# Shaping a nanobody against ferrous iron transport protein A

The target, ferrous iron transport protein A from Chloroflexota: MQQVVPREVADGSEQPQQSLTDLRPGACGRVTHIAAACQGSERRRLMDLGIVPGTLITVEMRSPAGNPTAYRVRGALIALRQEQARFVGVVALQEGAYNE

The starting nanobody: EVQLVESGGGLVQPGGSLRLSCAASDYTISSAIVGWYRQAPGKGREFVAAINYGGGTRYADSVKGRFTISRDNSKNTVYLQMNSLRAEDTAVYYCAAVFLEGDNEAYWGQGTQVTVSS

Folding the sequences together gives this model.
């Protein structure tokens, strides 16, 4: 498979797959997929915001109820509601791995 | 249309203080998550601090204990109090806001320059 490893590397970024809504403020994850249940225009909207496999997303700040939450995606600051963000699968990264 | 205007930047000596303001028009800031970001010459834009509409705050490690973000809803303004300033705090500071019922993308101000030098 991937020997992945070396690069992936990344130093100990071995978190299991999660939903974007599972990440806490300050955390970063790499998008793995958009859930199949999210289809049509909603799926396209997420992709238009830059949320596609391989993209890094950082959780900038939650609202008090978690809805919406501000995320940083490719340098843009994006608000998502929980019903949108729950469709985004990620693997969490350790601090430092999202420094690009 | 929402406009965000930063002010309060300037030239200050190391160890000094400044208070930045981010004033909003056309939307009440009380329904926003507001953040401060900064960009030094030759570097990318970095997170500094954020406040949500319930008063929760978050700070970058490099400023924790020196900077305080706050909001005054009666003035529709968010502040960044910057104390114990250092040369490495020199940057253009931007505020950004995302609103509870707004679009997915944030609104950004034009920035205010902070220069810390002897």
């Amino acid at each position: 498979m991937q020997q992945v490893v070396p690069r992936e590397v990344a130093d100990g970024s071995e978190q299991p797959q999660q939903s974007l809504t599972d990440l806490r403020p300050g955390a970063c994850g790499r998008v793995t997929h958009i859930a199949a249940a999210c289809q049509g225009s909603e799926r396209r909207r997420l992709m238009d915001l830059g949320i596609v496999p391989g993209t890094l997303i950082t959780v900038e700040m939650r609202s008090p109820a978690g809805n919406p939450t501000a995320y940083r995606v490719r340098g843009a600051l994006i608000a998502l509601r929980q019903e949108q963000a729950r469709f985004v699968g990620v693997v969490a990264l350790q601090e430092g791995a999202y420094n690009e | 249309e929402v406009q965000l205007v930063e002010s309060g930047g300037g030239l200050v000596q190391p160890g000094g203080s400044l208070r930045l303001s981010c004033a909003a028009s056309d939307y009440t800031i009380s329904s926003a998550i507001v953040g401060w970001y900064r960009q030094a010459p030759g570097k990318g834009r970095e997170f500094v601090a954020a406040i949500n509409y319930g008063g929760g705050t978050r700070y970058a490690d490099s400023v924790k204990g020196r900077f305080t973000i706050s909001r005054d809803n009666s003035k529709n303004t968010v502040y960044l109090q910057m104390n114990s300033l250092r040369a490495e705090d020199t940057a253009v500071y931007y505020c950004a806001a995302v609103f509870l019922e707004g679009d997915n993308e944030a609104y950004w101000g034009q920035g205010t320059q902070v220069t810390v030098s002897s």

The site centres on two target strands, one carrying E60 and M61, the other L77 and A79. The target's loop from S63 to P68 borders them, as do its R81 and the helical residues R45 and L49. The nanobody meets this surface with its three CDR loops and part of its framework.

Every structure and binding effect described here comes from computation, not measurement. Residues are numbered sequentially along each chain, without an antibody numbering scheme. All replacements are in the nanobody, and each variant is built from and compared with the best design so far, called the reference.

## 1. N52S/N104S

N52 in CDR2 hydrogen-bonds to the backbone of target R62, while N104 in CDR3 bonds to target R45 and the A79 backbone. With serine at both positions, the variant is predicted to bind more weakly. It cannot be placed reliably on the target, so its contacts are unknown, but serine may be too short to reach the same partners.

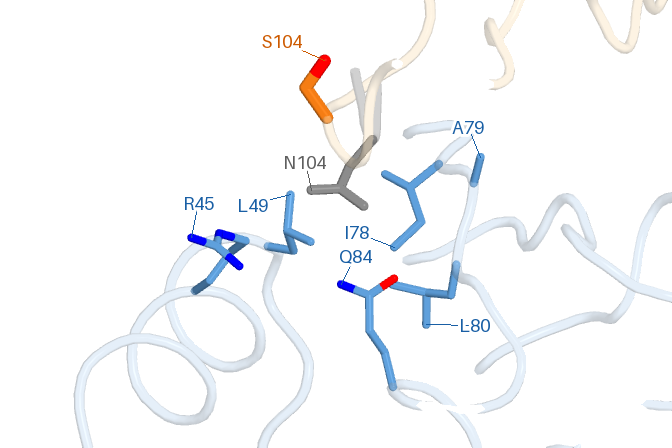
N104S beside target R45, L49 and A79, with the old side chain gray, the new one orange and target residues blue. In every panel, a dashed line is a polar contact in that particular model; some don't hold up in repeat predictions, and the text doesn't count them.

## 2. S31G/Y53D

S31 in CDR1 has no persistent contact, while Y53 in CDR2 hydrogen-bonds to target S63 and leans on P64. The pair comes out ahead in the prediction and becomes the reference. G31 remains free and D53 only grazes the loop, but binder I33, L100 and W108 gain contacts with target R62, N67 and L77, respectively. Removing the ring may let the nanobody settle differently, though either replacement could be responsible.

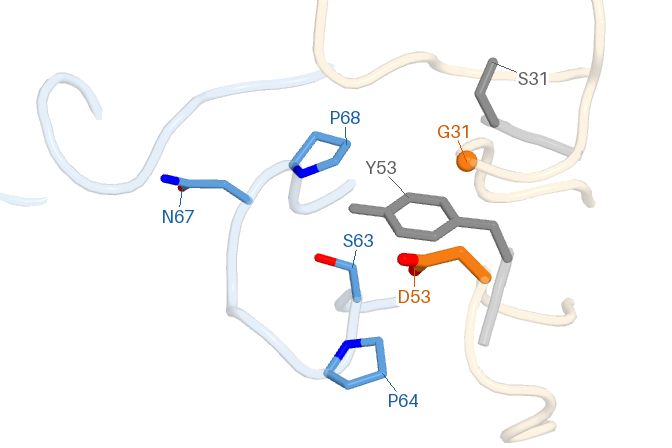
Y53D and S31G with target S63, P64, N67 and P68.

## 3. L100F/A106S

In CDR3, L100 rests against target N67 and P68, and A106 lies on target L77, their backbones hydrogen-bonded. These replacements are predicted to be very damaging. No dependable arrangement emerges. The aromatic ring might crowd the loop, or serine's hydroxyl might suit the leucine surface poorly.

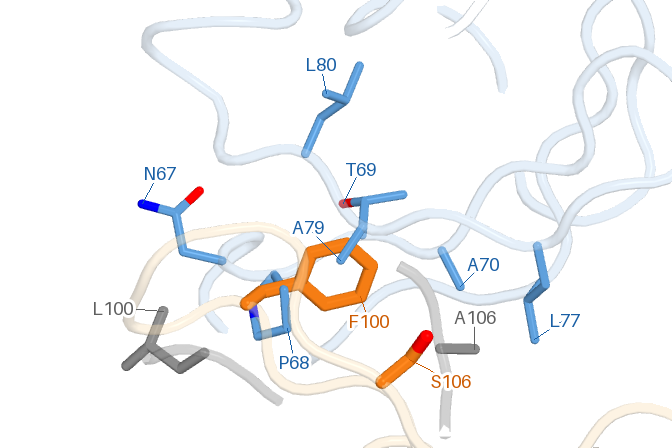
L100F/A106S laid onto the reference's pose, near target N67, P68 and L77.

## 4. I33R/G56N

I33 in CDR1 nestles among target M61, R62, P68 and A70, while G56 in CDR2 just brushes M61. The variant comes out far behind in the prediction, and its position on the target is uncertain. A long, charged arginine is plausibly a poor match for this largely nonpolar patch, although G56N may contribute.

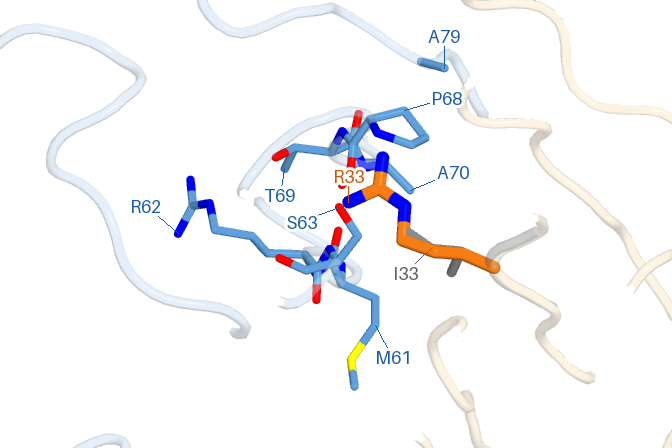
I33R superposed on the reference's pose, among target M61, R62, P68 and A70.

## 5. G54P/L100D

G54 in CDR2 scarcely reaches target P64, and L100 sits against target N67 and P68. The combination is predicted to be advantageous and is carried forward. P54 now rests on P64, while D100 keeps the loop contacts and forms a salt bridge with target R81. The added packing, the charge pairing or both could explain the gain.

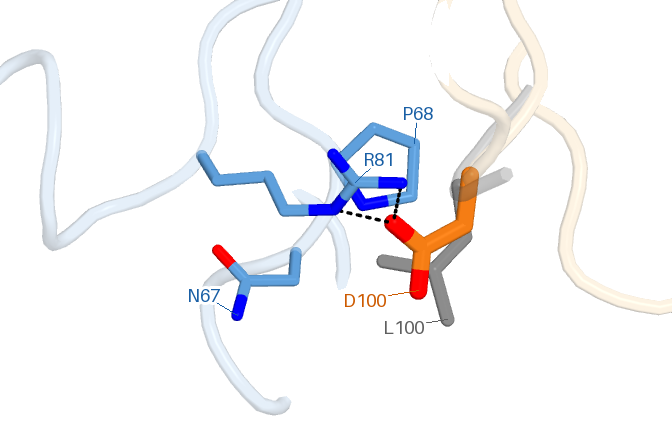
L100D with target N67, P68 and R81.

## 6. V98N/E105D

V98 in CDR3 covers target A70, L77 and A79, whereas E105 only skims target L49, L77 and I78. This variant is predicted to bind much more weakly. There is no trustworthy complex to inspect, but burying a polar amide against those hydrocarbon side chains would probably be costly.

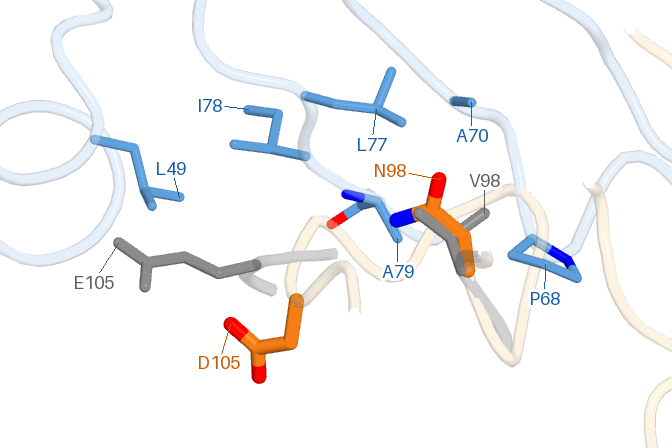
V98N/E105D laid onto the reference's pose, with target L49, A70, L77 and A79.

## 7. I33L/A106N

I33 contacts target M61, R62 and P68 through A70, and A106 pairs its backbone with target L77. The change is predicted to be strongly harmful. L33 gains S63 but loses R62 and A70. N106 still bonds to the L77 backbone, yet binder N104 loses its backbone pairing with target A79. Altered branching at 33 and extra bulk at 106 may each disturb a close fit.

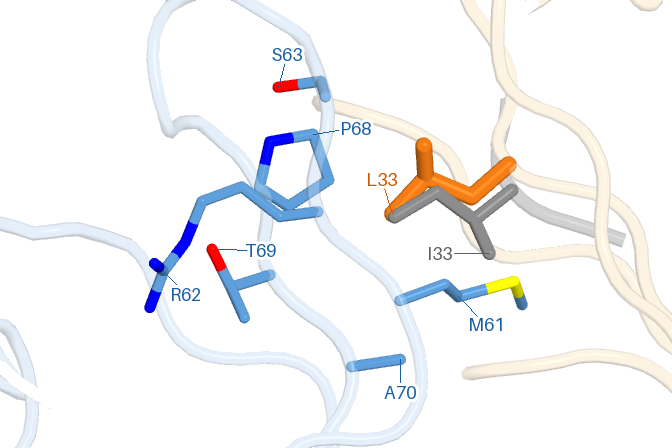
I33L among target M61, R62, S63, P68 and A70.

## 8. D100L/E101Q

D100 touches target N67 and P68 and pairs with R81, while its neighbour E101 has no lasting partner. The replacements are predicted to be tolerated, with no clear change, so the reference stays. A backbone hydrogen bond links L100 to R81, which Q101 also brushes. The salt bridge thus seems dispensable here, perhaps because these contacts compensate.

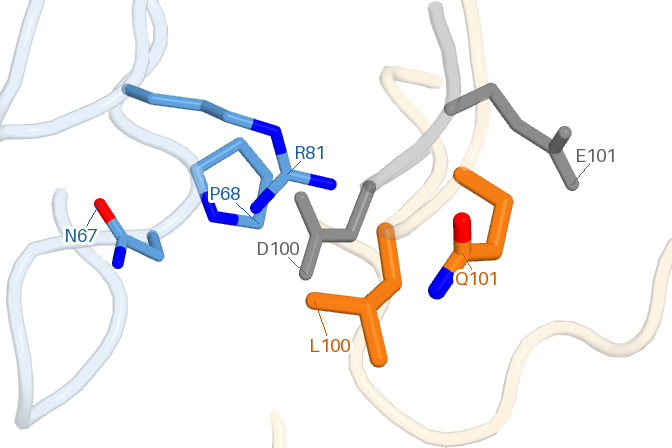
D100L/E101Q beside target N67, P68 and R81.

## 9. P54G/E101T

P54 lies against target P64, and E101 still lacks a steady contact. The variant is predicted to bind more tightly and becomes the reference. The restored glycine hardly meets P64, T101 finds no partner, and binder A106 loses its backbone bond to target L77. The contacts do not explain this gain.

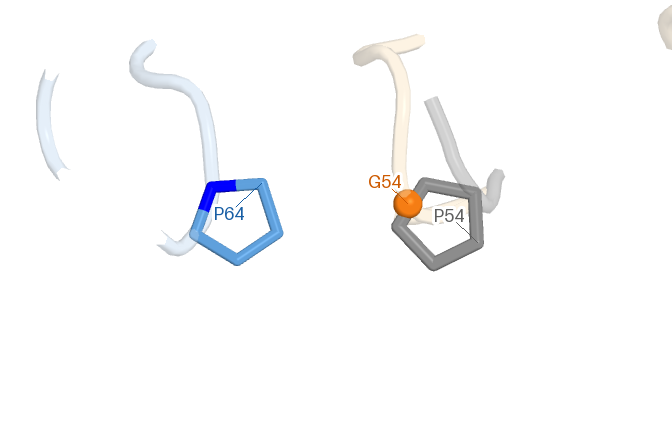
P54G next to target P64.

## 10. R58Q/D100G

R58 in CDR2 stretches across target P25, G26, E60 and M61, holding E60 by a salt bridge and a hydrogen bond to its backbone. D100 pairs with target R81. The variant falls far behind in the prediction. Q58 makes only glancing contacts, and G100 is left with a backbone bond to R81. Since variant 8 tolerated losing the aspartate, R58Q is the likelier cause, though it is not isolated.

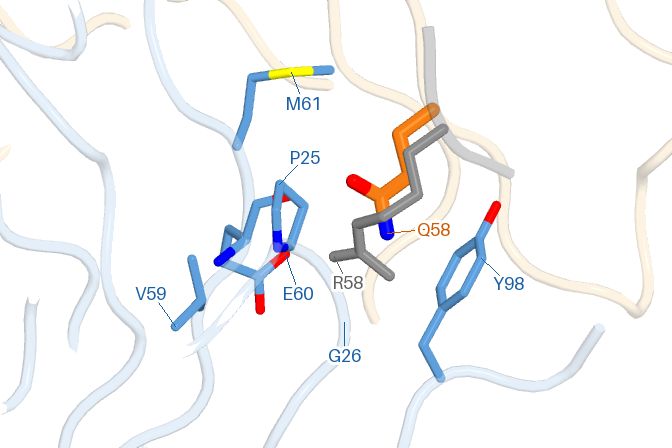
R58Q with target P25, G26, E60 and M61.

## 11. G31N/G56D

Both glycines are peripheral, G31 grazing target P68 and G56 target M61. The pair is predicted to be harmless but offers no gain and is not kept. N31 and D56 also touch the target only lightly, suggesting that these rim positions have room for a polar side chain.

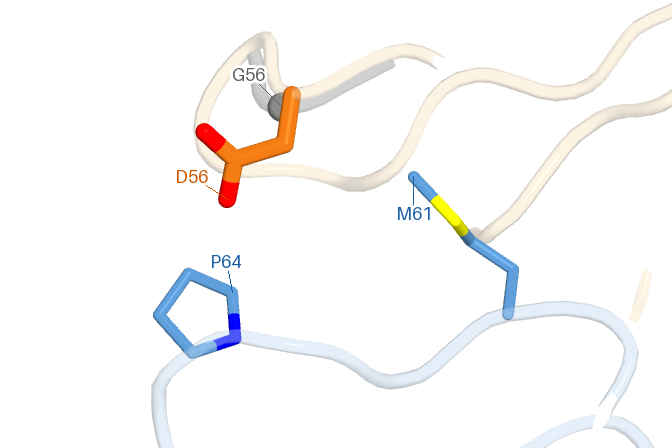
G56D near target M61 and P64.

## 12. I33T/A106P

I33 spans the target patch between M61 and A70, and A106 rests on target L77. The replacements are predicted to be severely damaging. T33 retains only M61, and although P106 still meets L77, binder V98 loses target A70 and L77. Threonine probably underfills the patch, while proline may distort CDR3.

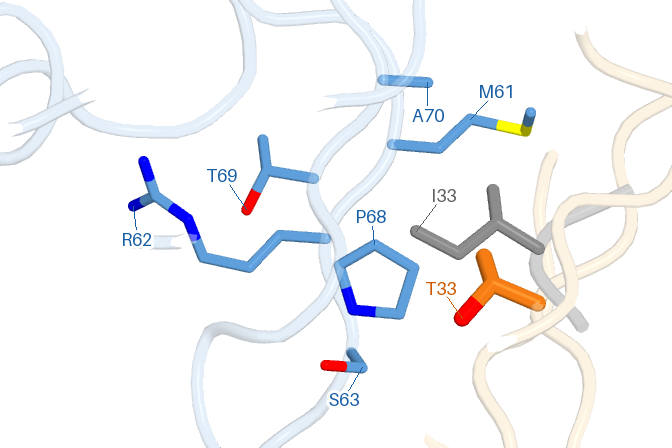
I33T with target M61, R62, P68, T69 and A70.

## 13. A50L/R58V

A50 in CDR2 touches target M61, near where R58 grips target E60. Predicted binding is much weaker. L50 reaches E60 and M61, but V58 keeps only M61, and binder framework Y37 loses its hydrogen bond to E60. The likely cost is a carboxylate deprived of polar partners and placed beside hydrocarbon.

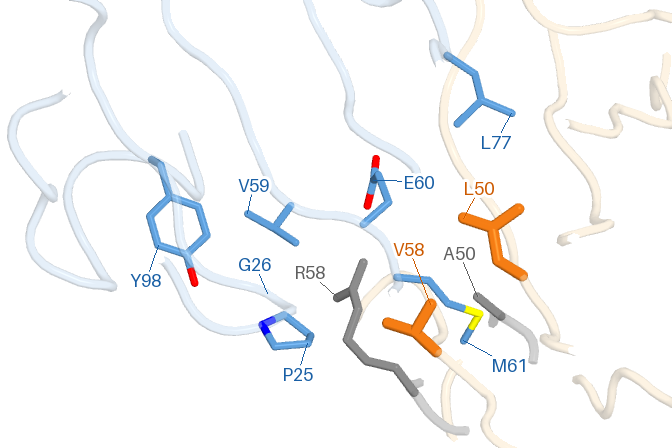
R58V and A50L with target P25, E60 and M61.

## 14. I33S/G54Q

I33 fills its mostly nonpolar patch, while G54 just reaches target P64. The variant comes out behind in the prediction. Q54 gains contact with P64, and a backbone hydrogen bond joins binder R45 to target R72. However, S33 touches only target M61, and binder R58 loses its salt bridge to E60. The additions apparently cannot offset a looser centre.

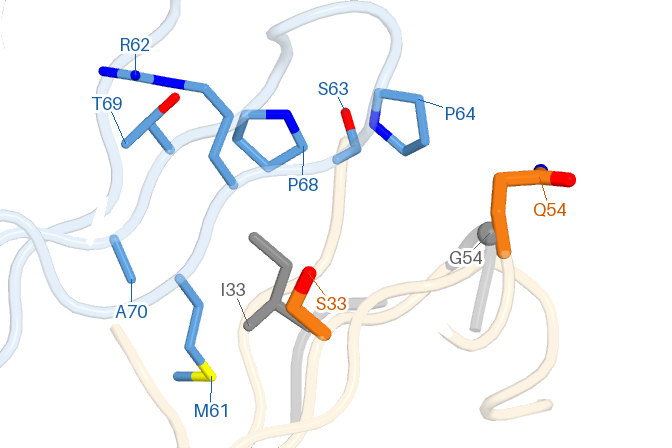
I33S/G54Q with target M61, P64, P68 and A70.

## 15. G31M/G54Y

G31 and G54 lightly touch target P68 and P64, respectively. Enlarging both is predicted to be harmful. M31 finds no stable partner, and Y54 lies on target P64 and A65, while binder I33 loses target A70 and binder N52 loses its packing against S63. Bulk at the rim may shift the central residues.

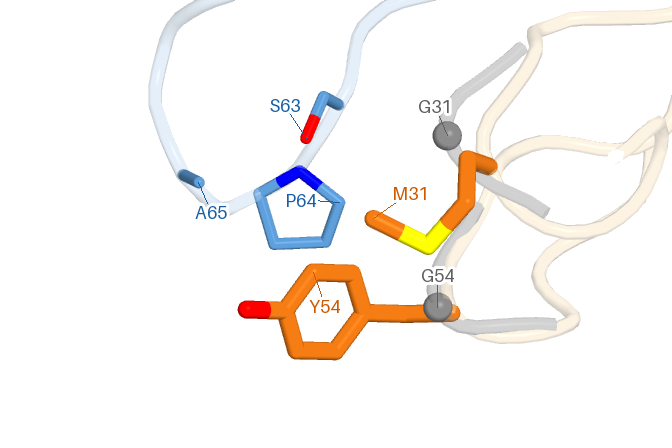
G54Y and G31M with target S63, P64 and A65.

## 16. F99H/A106L

F99 in CDR3 skims target P68 and A79, and A106 sits on target L77. The variant is predicted to bind far more weakly. H99 only brushes P68, and L106 extends to target I78 while binder V98 loses target A70. Leucine may wedge CDR3 away, though these modest changes hardly explain so large a drop.

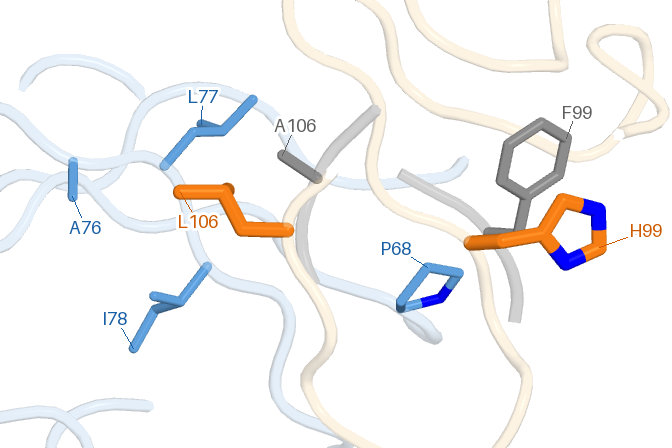
A106L and F99H with target P68, L77 and I78.

## 17. I33Q/N52H

I33 occupies the patch beside target M61, and N52 lies along target M61, S63 and P64, bonded to the R62 backbone. The pair is predicted to be damaging. Q33 hydrogen-bonds to the backbones of target R62, S63 and P68 but gives up T69 and A70, while H52 keeps only P64. The new bonds seemingly do not repay the lost fit.

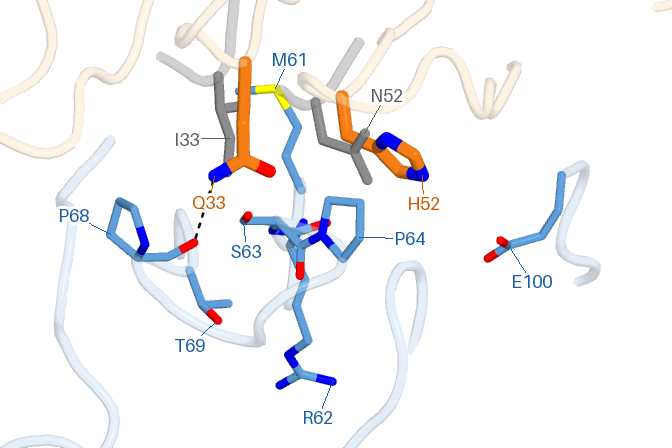
I33Q/N52H with target M61, R62, S63, P64 and P68.

## The final design and what the target asks of a binder

The best design is variant 9, which carries S31G/Y53D/L100D/E101T relative to the start. It comes out far ahead of the starting nanobody in the prediction, with a confidently modelled interface.

Its sequence: EVQLVESGGGLVQPGGSLRLSCAASDYTISGAIVGWYRQAPGKGREFVAAINDGGGTRYADSVKGRFTISRDNSKNTVYLQMNSLRAEDTAVYYCAAVFDTGDNEAYWGQGTQVTVSS

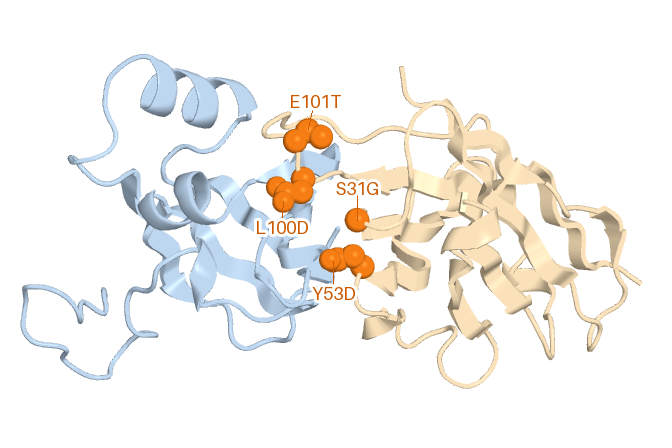
The whole final complex, with the target pale blue, the binder pale orange and side chains that differ from the start as orange spheres.

Because replacements come in pairs, preferences at single positions remain inferences. The predictions favor a closely fitted nonpolar centre, with binder I33 against target M61, P68 and A70, V98 over target A70, L77 and A79, and a small A106 joining W108 on target L77. Every variant that alters 33, 98 or 106 falls behind, even when the new residue is hydrophobic.

Around that centre, they favor polar groups with the reach to meet their partners: binder R58 and Y37 for target E60, N52 for the target's R62 backbone, and N104 for target R45, Q84 and the A79 backbone. Aspartate at 100 complements target R81, although leucine is tolerated alongside Q101.

The predicted gains come at the rim, where the best design has small or polar residues at 31, 53, 54, 100 and 101. The predictions argue against adding bulk at 31 and 54 together, stripping target E60 of its polar partners, or trading the central packing for extra hydrogen bonds.